# Designing a nanobody against a Tremellomycetes ferroxidase

Target, a ferroxidase from Tremellomycetes (possibly a single domain of it): MTTEEYERVSERDMDTLHENLEILCEDFGQGDWEVEYSSGVMNLTIPSHGTYVINKQPPNQQIWISSPVSGPSRFDYVGSEEEGRWVHHRRPEVKLGELLDSEMREILSSEGVDGKEWAGTGLR

Starting binder, a 121-residue nanobody (VHH): QVQLVESGGGLVQAGGSLRLSCAASGYTSSIVTIGWFRQAPGKEREGVAAMFLLGGVALYADSVKGRFTISRDKGKNTVYLQMDSLKPEDTATYYCAAELLLGPGEFYEQWGQGTQVTVSS

Modelled complex:
């Protein structure tokens, strides 16, 4: 994909993620969850579990994550700009949105919070 | 320095079940993800199921969701694939594969030799 295409899809999806993680923190968090997004780097702090770091990696046209639940992962954008998905670099059955949704719901469950009302990350 | 050994393959009738095992040995603390790929003759290799070992998060290919379950033993050195409601389309060589992190940004792959699963109609 071109640099311009990568910047469009990555920024769109990081913005979507940021919005939905703000909702997660505000509506479902325990008052001390925080999310920040600046200069292509997103930090989600969940005191009971640690900090997620989710960042754009333009040289590789990837999104990288460091998860306190699943560890480090790297994702490639696959498909059209409108219908594509972020796919794990080595595990094509693993999508970034599904992974993060699963981890957030598991964390909420572990803290006795029913996360069904949270719409998820919004990523495909 | 990680070795993966699959077992549990065989011949089974459609609708049947099999349980695959992947025994990991060596420097297993470096494993970040472990799971299963499959490849049928003349087809591209595809991911089936993966587990992220730190938190035990499991993810699946759409074609196997609801039928296959990845799990690990309490010793955490063996990963299983429970395959239920098997179809002839599931016929393939199944490979255990792991991604290792040995240093900052230093990712490596390890693969088992594969085990054959044949589903007869």
């Amino acid at each position: 994909m071109t640099t311009e295409e990568y910047e469009r899809v990555s920024e769109r999806d990081m913005d979507t993620l940021h919005e939905n993680l703000e909702i997660l923190c505000e509506d479902f968090g325990q008052g001390d969850w925080e999310v920040e997004y600046s200069s292509g780097v997103m930090n989600l702090t969940i005191p009971s579990h640690g900090t997620y770091v989710i960042n754009k990696q333009p040289p590789n046209q990837q999104i990288w994550i460091s998860s306190p639940v699943s560890g480090p992962s790297r994702f490639d954008y696959v498909g059209s700009e409108e219908e594509g998905r972020w796919v794990h670099h080595r595990r094509p059955e693993v999508k970034l949105g599904e992974l993060l949704d699963s981890e957030m719901r598991e964390i909420l469950s572990s803290e006795g919070v029913d996360g069904k009302e949270w719409a998820g990350t919004g990523l495909r | 320095q990680v070795q993966l050994v699959e077992s549990g393959g065989g011949l089974v009738q459609a609708g049947g079940s099999l349980r695959l095992s992947c025994a990991a040995s060596g420097y297993t603390s470096s494993i970040v993800t472990i799971g299963w790929f499959r490849q049928a003759p003349g087809k591209e290799r595809e991911g089936v199921a993966a587990m992220f070992l730190l938190g035990g998060v499991a993810l699946y290919a759409d074609s196997v969701k609801g039928r296959f379950t990845i799990s690990r033993d309490k010793g955490k050195n063996t990963v299983y694939l429970q395959m239920d409601s098997l179809k002839p389309e599931d016929t393939a060589t199944y490979y255990c594969a792991a991604e290792l992190l040995l240093g900052p940004g230093e990712f490596y792959e390890q693969w088992g030799q594969g085990t054959q699963v044949t589903v007869s109609s």

The site spans two target loops, S67 to G71 and R90 to V94, along with strand residues W64, P72 to R74 and H88, and helix residues E98, L99 and E103. The nanobody's CDR2 lies along the first loop and the helix, while CDR3 covers P72, R74 and R90. Both chains are numbered sequentially, so binder positions don't follow an antibody numbering scheme.

All structures and binding effects here are computed, not measured. Each candidate is built on the current lead and compared with it.

## CDR2 at the target's S67 to G71 loop

Introduced into the binder's CDR2, L54->K gives a large gain in predicted affinity. Lysine lies against the target's V69 and S70 just as leucine does, and the binder's L101 loses touch with target P72, so the contacts don't explain the gain. Plausibly, lysine's carbon chain covers the loop while its charged tip suits the surrounding water better than leucine's methyl groups do. K54 is carried forward.

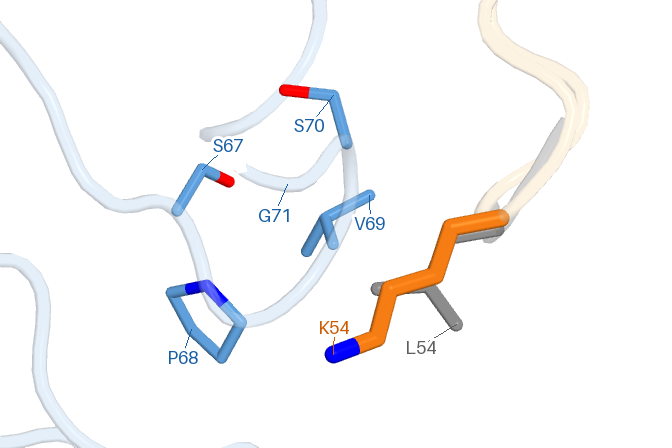
L54->K beside target residues S67 to G71, with the old side chain in gray, the new one in orange and the target's residues in blue. These views use one predicted model apiece and draw its polar contacts as dashes; the discussion ignores those that don't recur across predictions.

If K54->G is made at the same spot, the current lead is predicted to be the better binder by far. The candidate has no reliable placement on the target. Glycine leaves nothing to cover V69 and S70 and makes the backbone more flexible, and either effect could be responsible.

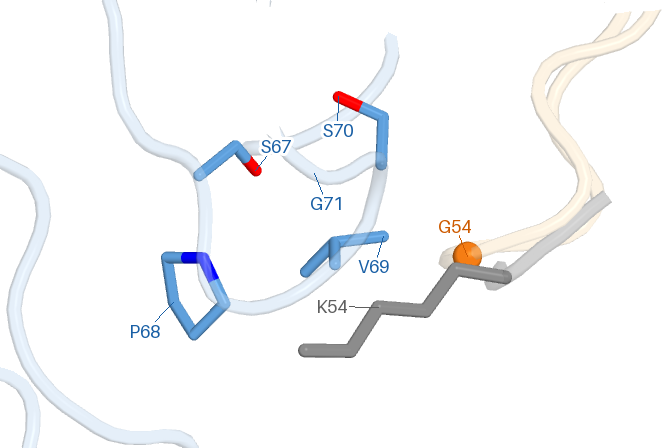
K54->G, laid onto the earlier design's pose, beside target residues S67 to G71.

## The target's P72 strand and neighboring helix

With F107->W in CDR3, the modelled complex binds more tightly than the current lead. Both rings rest on target P72 and R74, but tryptophan offers a broader face, which probably suits a proline ring and arginine's flat charged group. Nearby, binder L101 returns to P72, and binder E99 gains a hydrogen bond to target H88 while losing a salt bridge with R90. W107 joins K54 in the lead.

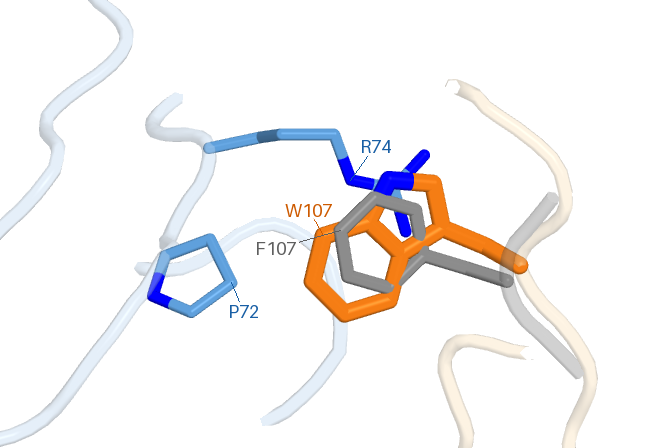
F107->W with target residues P72 and R74.

As a result of T33->Y, G55->A, L59->I and L101->I together, much of the predicted affinity is lost. No dependable binding position emerges. In the lead, CDR1's T33 grazes target H88 and R91, G55 makes a backbone hydrogen bond with V69, L59 sits on V94, E98 and L99, and L101 touches P72. Added bulk or altered branching could upset any of these, so no single replacement can be blamed.

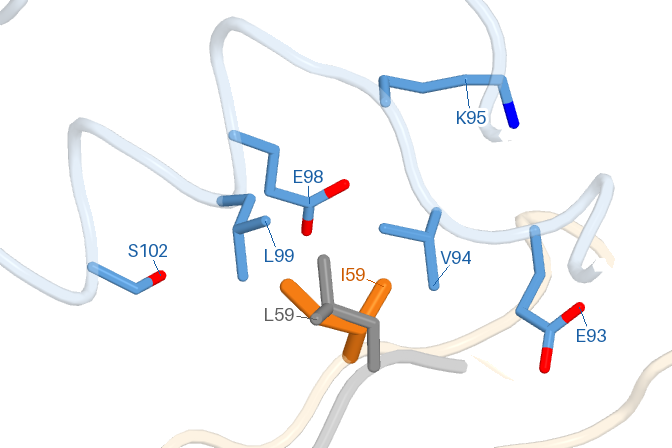
L59->I with target residues E93, V94, K95, E98, L99 and S102.

Placed in CDR2, V57->R leaves predicted affinity badly compromised. Valine only brushes the target's V69, S70 and helix. Arginine engages the helix, touching S102 and E103, hydrogen bonding to S102 and forming a salt bridge with E106, while binder T33 picks up a hydrogen bond to R91. However, binder G55 loses its backbone bond to V69, and L59 leaves E98. The long side chain seems to buy exposed polar contacts at the price of CDR2's fit.

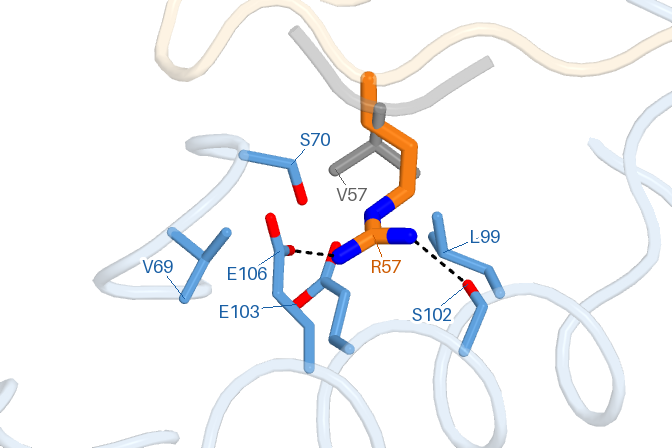
V57->R with target residues V69, S70, L99, S102, E103 and E106.

## Around the target's R90 and R91

Should G35->I go in, the current lead is expected to bind far better than the candidate. G35, at the end of CDR1, is in faint contact with target R91, and with isoleucine there the complex cannot be modelled with confidence. A branched side chain likely fills space that R91 needs.

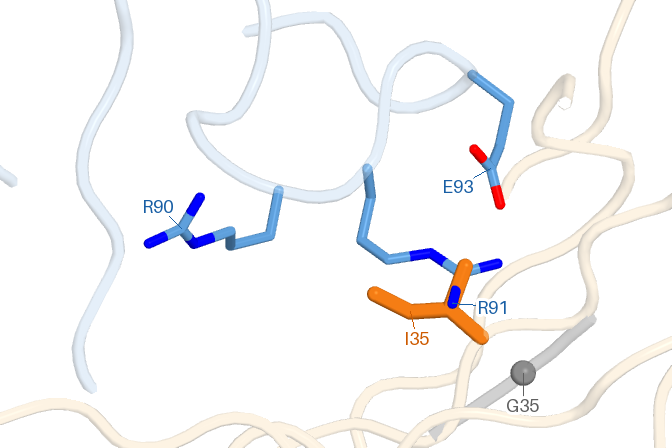
G35->I, laid onto the earlier design's pose, near target residues R90, R91 and E93.

The A97->Y candidate is predicted to bind much less tightly than the current lead. Alanine, at the base of CDR3, just reaches target R91, whereas tyrosine leans on R90 and hydrogen bonds to it. Meanwhile, framework residue F37 comes off R91, and the binder's A49 and A50 lose their backbone hydrogen bonds to E93. The ring apparently pushes this target loop out of its seat, which the new bond cannot make up for.

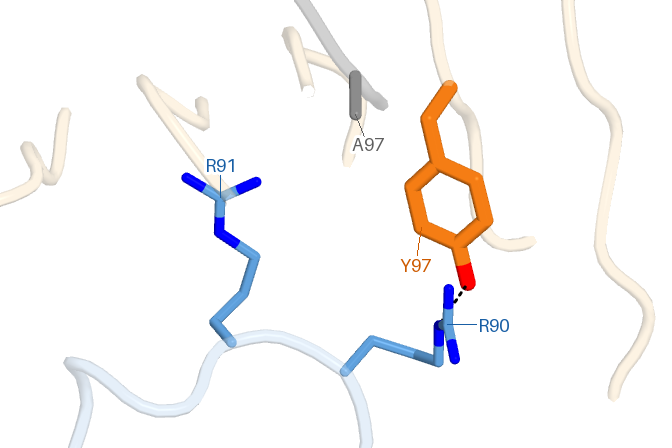
A97->Y with target residues R90 and R91.

## Contacts with the target's P72 and V69

With L101->W in CDR3, predicted affinity is neither gained nor lost to any real extent. Tryptophan meets target P72 as leucine does and finds no new partner. This position seems to have room for a large ring without rewarding it, and the lead keeps L101.

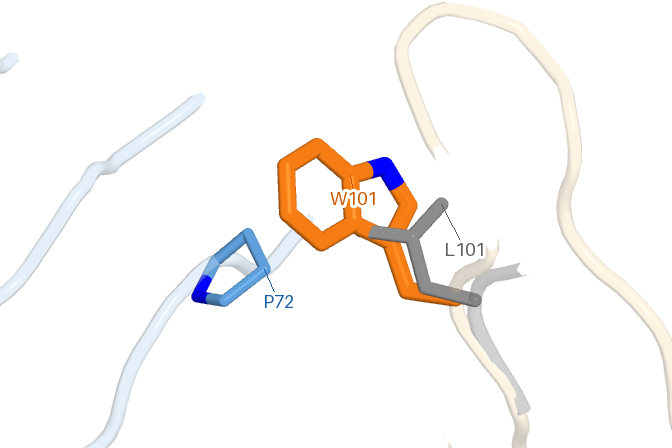
L101->W with target residue P72.

Introducing G55->S into CDR2 sharply reduces computed affinity. Glycine's backbone hydrogen bond with the backbone of target V69 gives way to simple contact with V69 and S70, and neighboring K54 comes away from both. Binder T33 gains a hydrogen bond to R91, to little avail. Glycine permits close approach and backbone angles that other residues resist, which may be why even serine is too much.

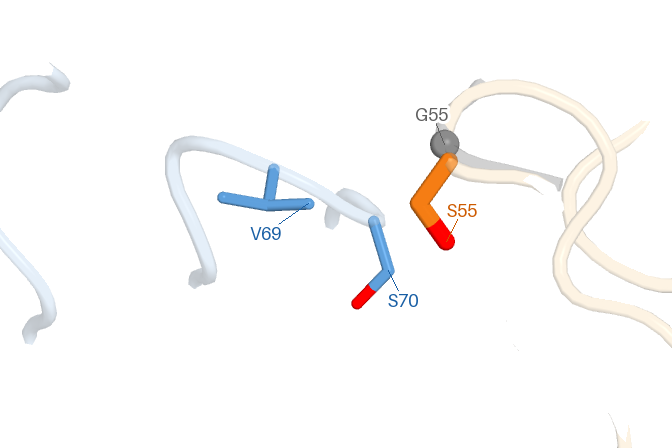
G55->S with target residues V69 and S70.

If G35->N, G55->L, V57->I and L101->Y go in together, the current lead remains far ahead in predicted binding. N35 hydrogen bonds to target R91, I57 settles on S102 and E103, and Y101 keeps the P72 contact. L55 touches V69 but lacks glycine's backbone bond.

Elsewhere, binder D62 pairs with target R85, though K65 also ends up near that like charge. Binder V32 leaves P72, A49 loses its bond to E93, and A50 leaves R91. This suggests a shifted binder. Given the serine result, L55 is a reasonable suspect, but it isn't tested alone.

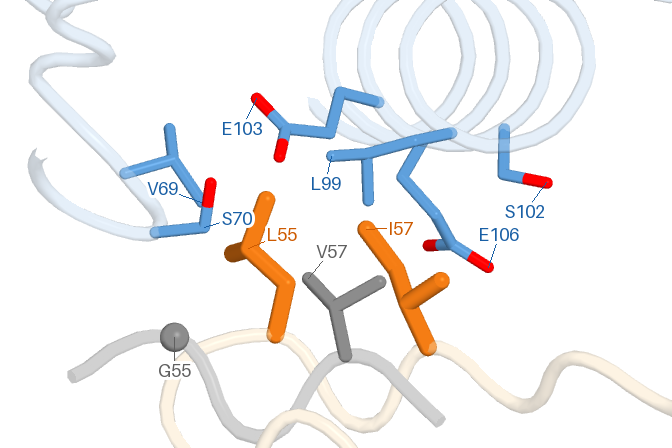
V57->I and G55->L with target residues V69, S70, L99, S102, E103 and E106.

The modelled complex with K54->P is much weaker than that of the current lead. Proline keeps the contact with target S70 but not V69, and the backbone bonds from binder A49 and A50 to E93 disappear. Its ring probably forces CDR2 into a different shape. Taken with leucine, lysine and glycine, this suggests that position 54 needs both a side chain with some reach and ordinary backbone geometry.

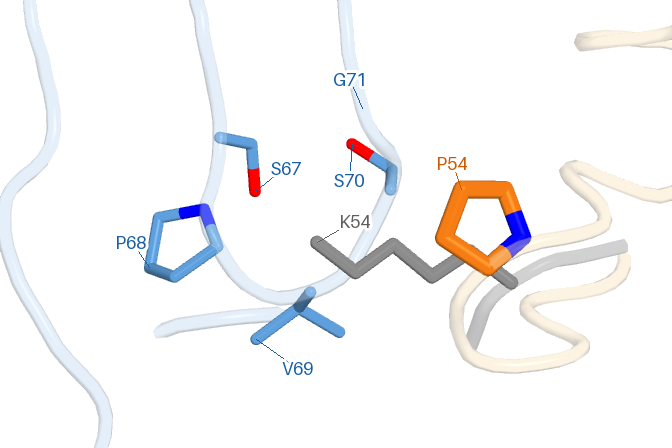
K54->P beside target residues S67 to G71.

G55->T brings a large loss of predicted affinity. Threonine touches target V69 without making the backbone hydrogen bond. Binder V57 moves onto S102 and E103 and D62 pairs with R85, while V32 leaves P72, A49 loses its E93 bond and A50 leaves R91. This closely resembles the rearrangement in the candidate carrying L55, supporting the idea that a side chain here displaces the binder.

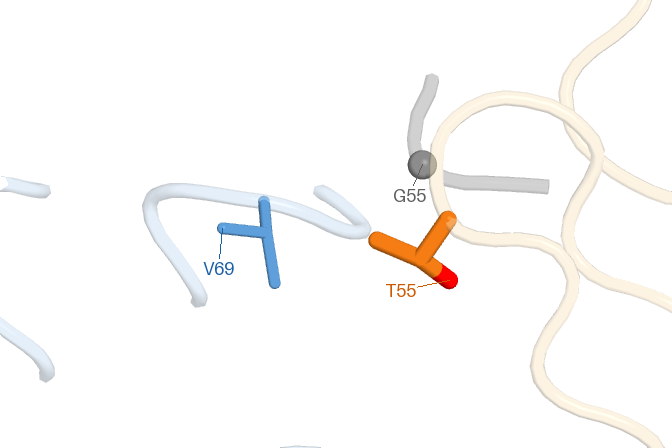
G55->T with target residue V69.

## The target's H88 to V94 stretch

Introduced at the start of CDR2, A50->K severely compromises predicted affinity. Alanine nestles against target R91 and E93, with its backbone hydrogen bonded to E93. The lysine candidate yields no trustworthy complex. Although E93 looks like a salt bridge partner, there is probably too little room, and R91 would repel the added charge.

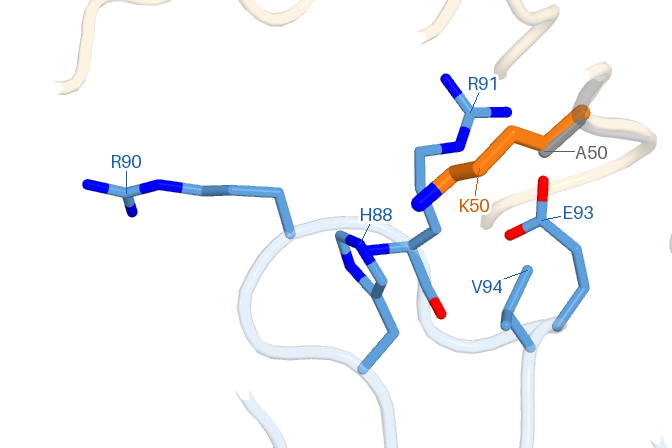
A50->K, laid onto the earlier design's pose, near target residues H88, R90, R91, E93 and V94.

If F52->Q is made, the current lead is again computed to be much the stronger binder. The CDR2 phenylalanine sits among target S70, H88, V94 and L99, bridging both loops and the helix. With glutamine, the binding position is uncertain. A flexible, polar amide is presumably a poor substitute for a ring in this largely nonpolar spot.

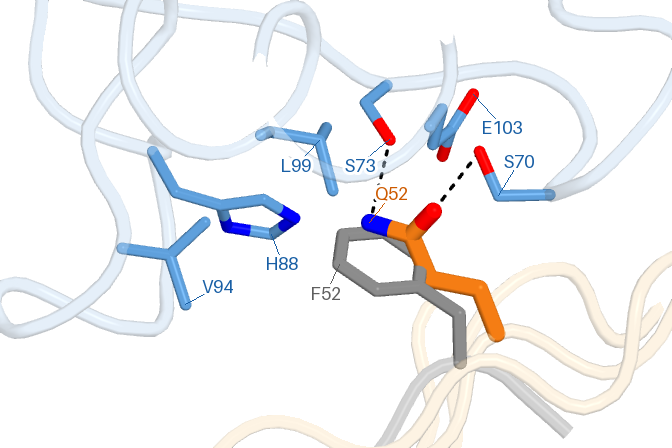
F52->Q with target residues S70, S73, H88, V94, L99 and E103.

The E99->Y candidate is predicted to bind less tightly than the current lead. The CDR3 glutamate forms a salt bridge with target R74, hydrogen bonds to H88 and lies along R90. Tyrosine contacts H88, H89 and R90 and hydrogen bonds to H89, and binder T33 gains hydrogen bonds to R91. But the salt bridge is gone, binder V32 and L101 leave P72, and W107 leaves R74. The acid likely both complements this basic patch and helps hold CDR3 against the strand.

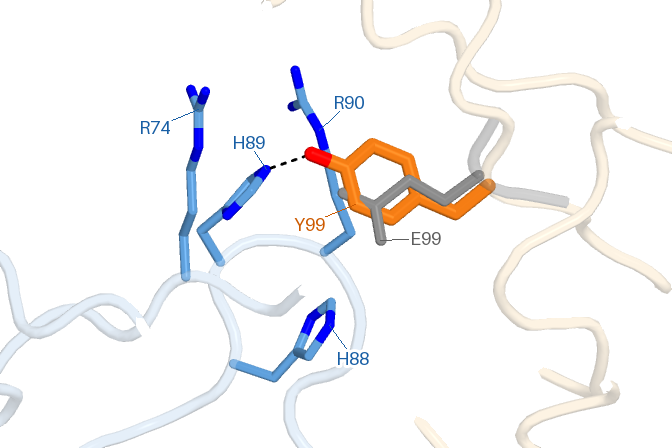
E99->Y with target residues R74, H88, H89 and R90.

## Across the CDRs

As a result of V32->I, T33->N, L59->M and L101->Y together, predicted affinity is gained. In CDR1, I32 stays on target P72, and N33 hydrogen bonds to R91, which threonine only grazes. M59 keeps leucine's contacts with V94, E98 and L99, and Y101 stays on P72. Binder K54 now reaches P68 instead of S70, and W107 adds S73, while F37 leaves R91 and F52 leaves L99.

The replacements largely preserve the existing fit, and the new hydrogen bond may help, but none can be credited individually. The whole set is carried forward.

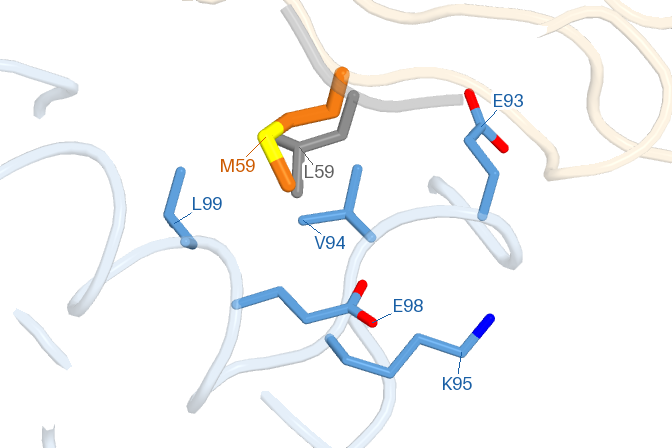
L59->M with target residues E93, V94, K95, E98 and L99.

## What this target wants from a binder

The best design overall carries V32->I, T33->N, L54->K, L59->M, L101->Y and F107->W. It is predicted to bind far better than the starting nanobody, and its interface is modelled with confidence.

Final sequence: QVQLVESGGGLVQAGGSLRLSCAASGYTSSIINIGWFRQAPGKEREGVAAMFLKGGVAMYADSVKGRFTISRDKGKNTVYLQMDSLKPEDTATYYCAAELYLGPGEWYEQWGQGTQVTVSS

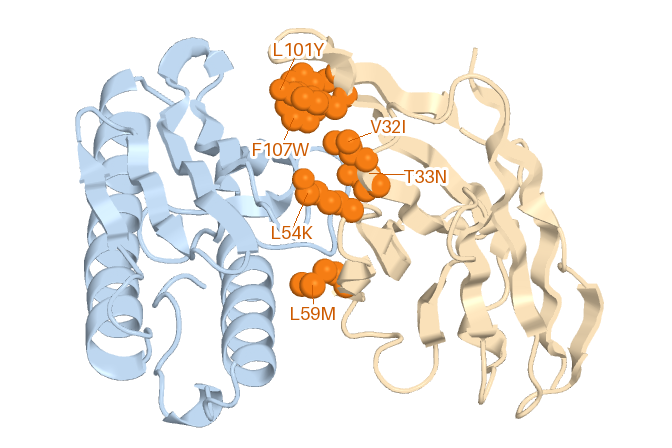
The whole final complex, with the target in pale blue, the binder in pale orange and side chains that differ from the start as orange spheres.

In the binder's CDR2, the predictions favor an aromatic ring at 52 against target S70, H88 and V94, lysine at 54 along the V69 loop, and glycine at 55 for the backbone bond to V69. Position 57 fares better with valine than with arginine, and leucine or methionine at 59 covers V94, E98 and L99.

In CDR3, they favor tryptophan at 107 over target P72 and R74, and glutamate at 99 to pair with R74. Binder E109 keeps its salt bridge with R90, though it is never varied. Position 101 accommodates leucine or an aromatic ring beside P72. In CDR1, isoleucine at 32 and asparagine at 33 are supported only as part of a combination.

The predictions argue against bulk at binder positions 35, 50 and 97, where small residues appear to leave room for target R91 and let the backbone of A49 and A50 bond to E93. They also disfavor glycine or proline at 54, a side chain at 55, and glutamine at 52. Above all, they favor preserving the backbone hydrogen bonds to V69 and E93, since candidates that trade these for new side-chain contacts consistently fare worse.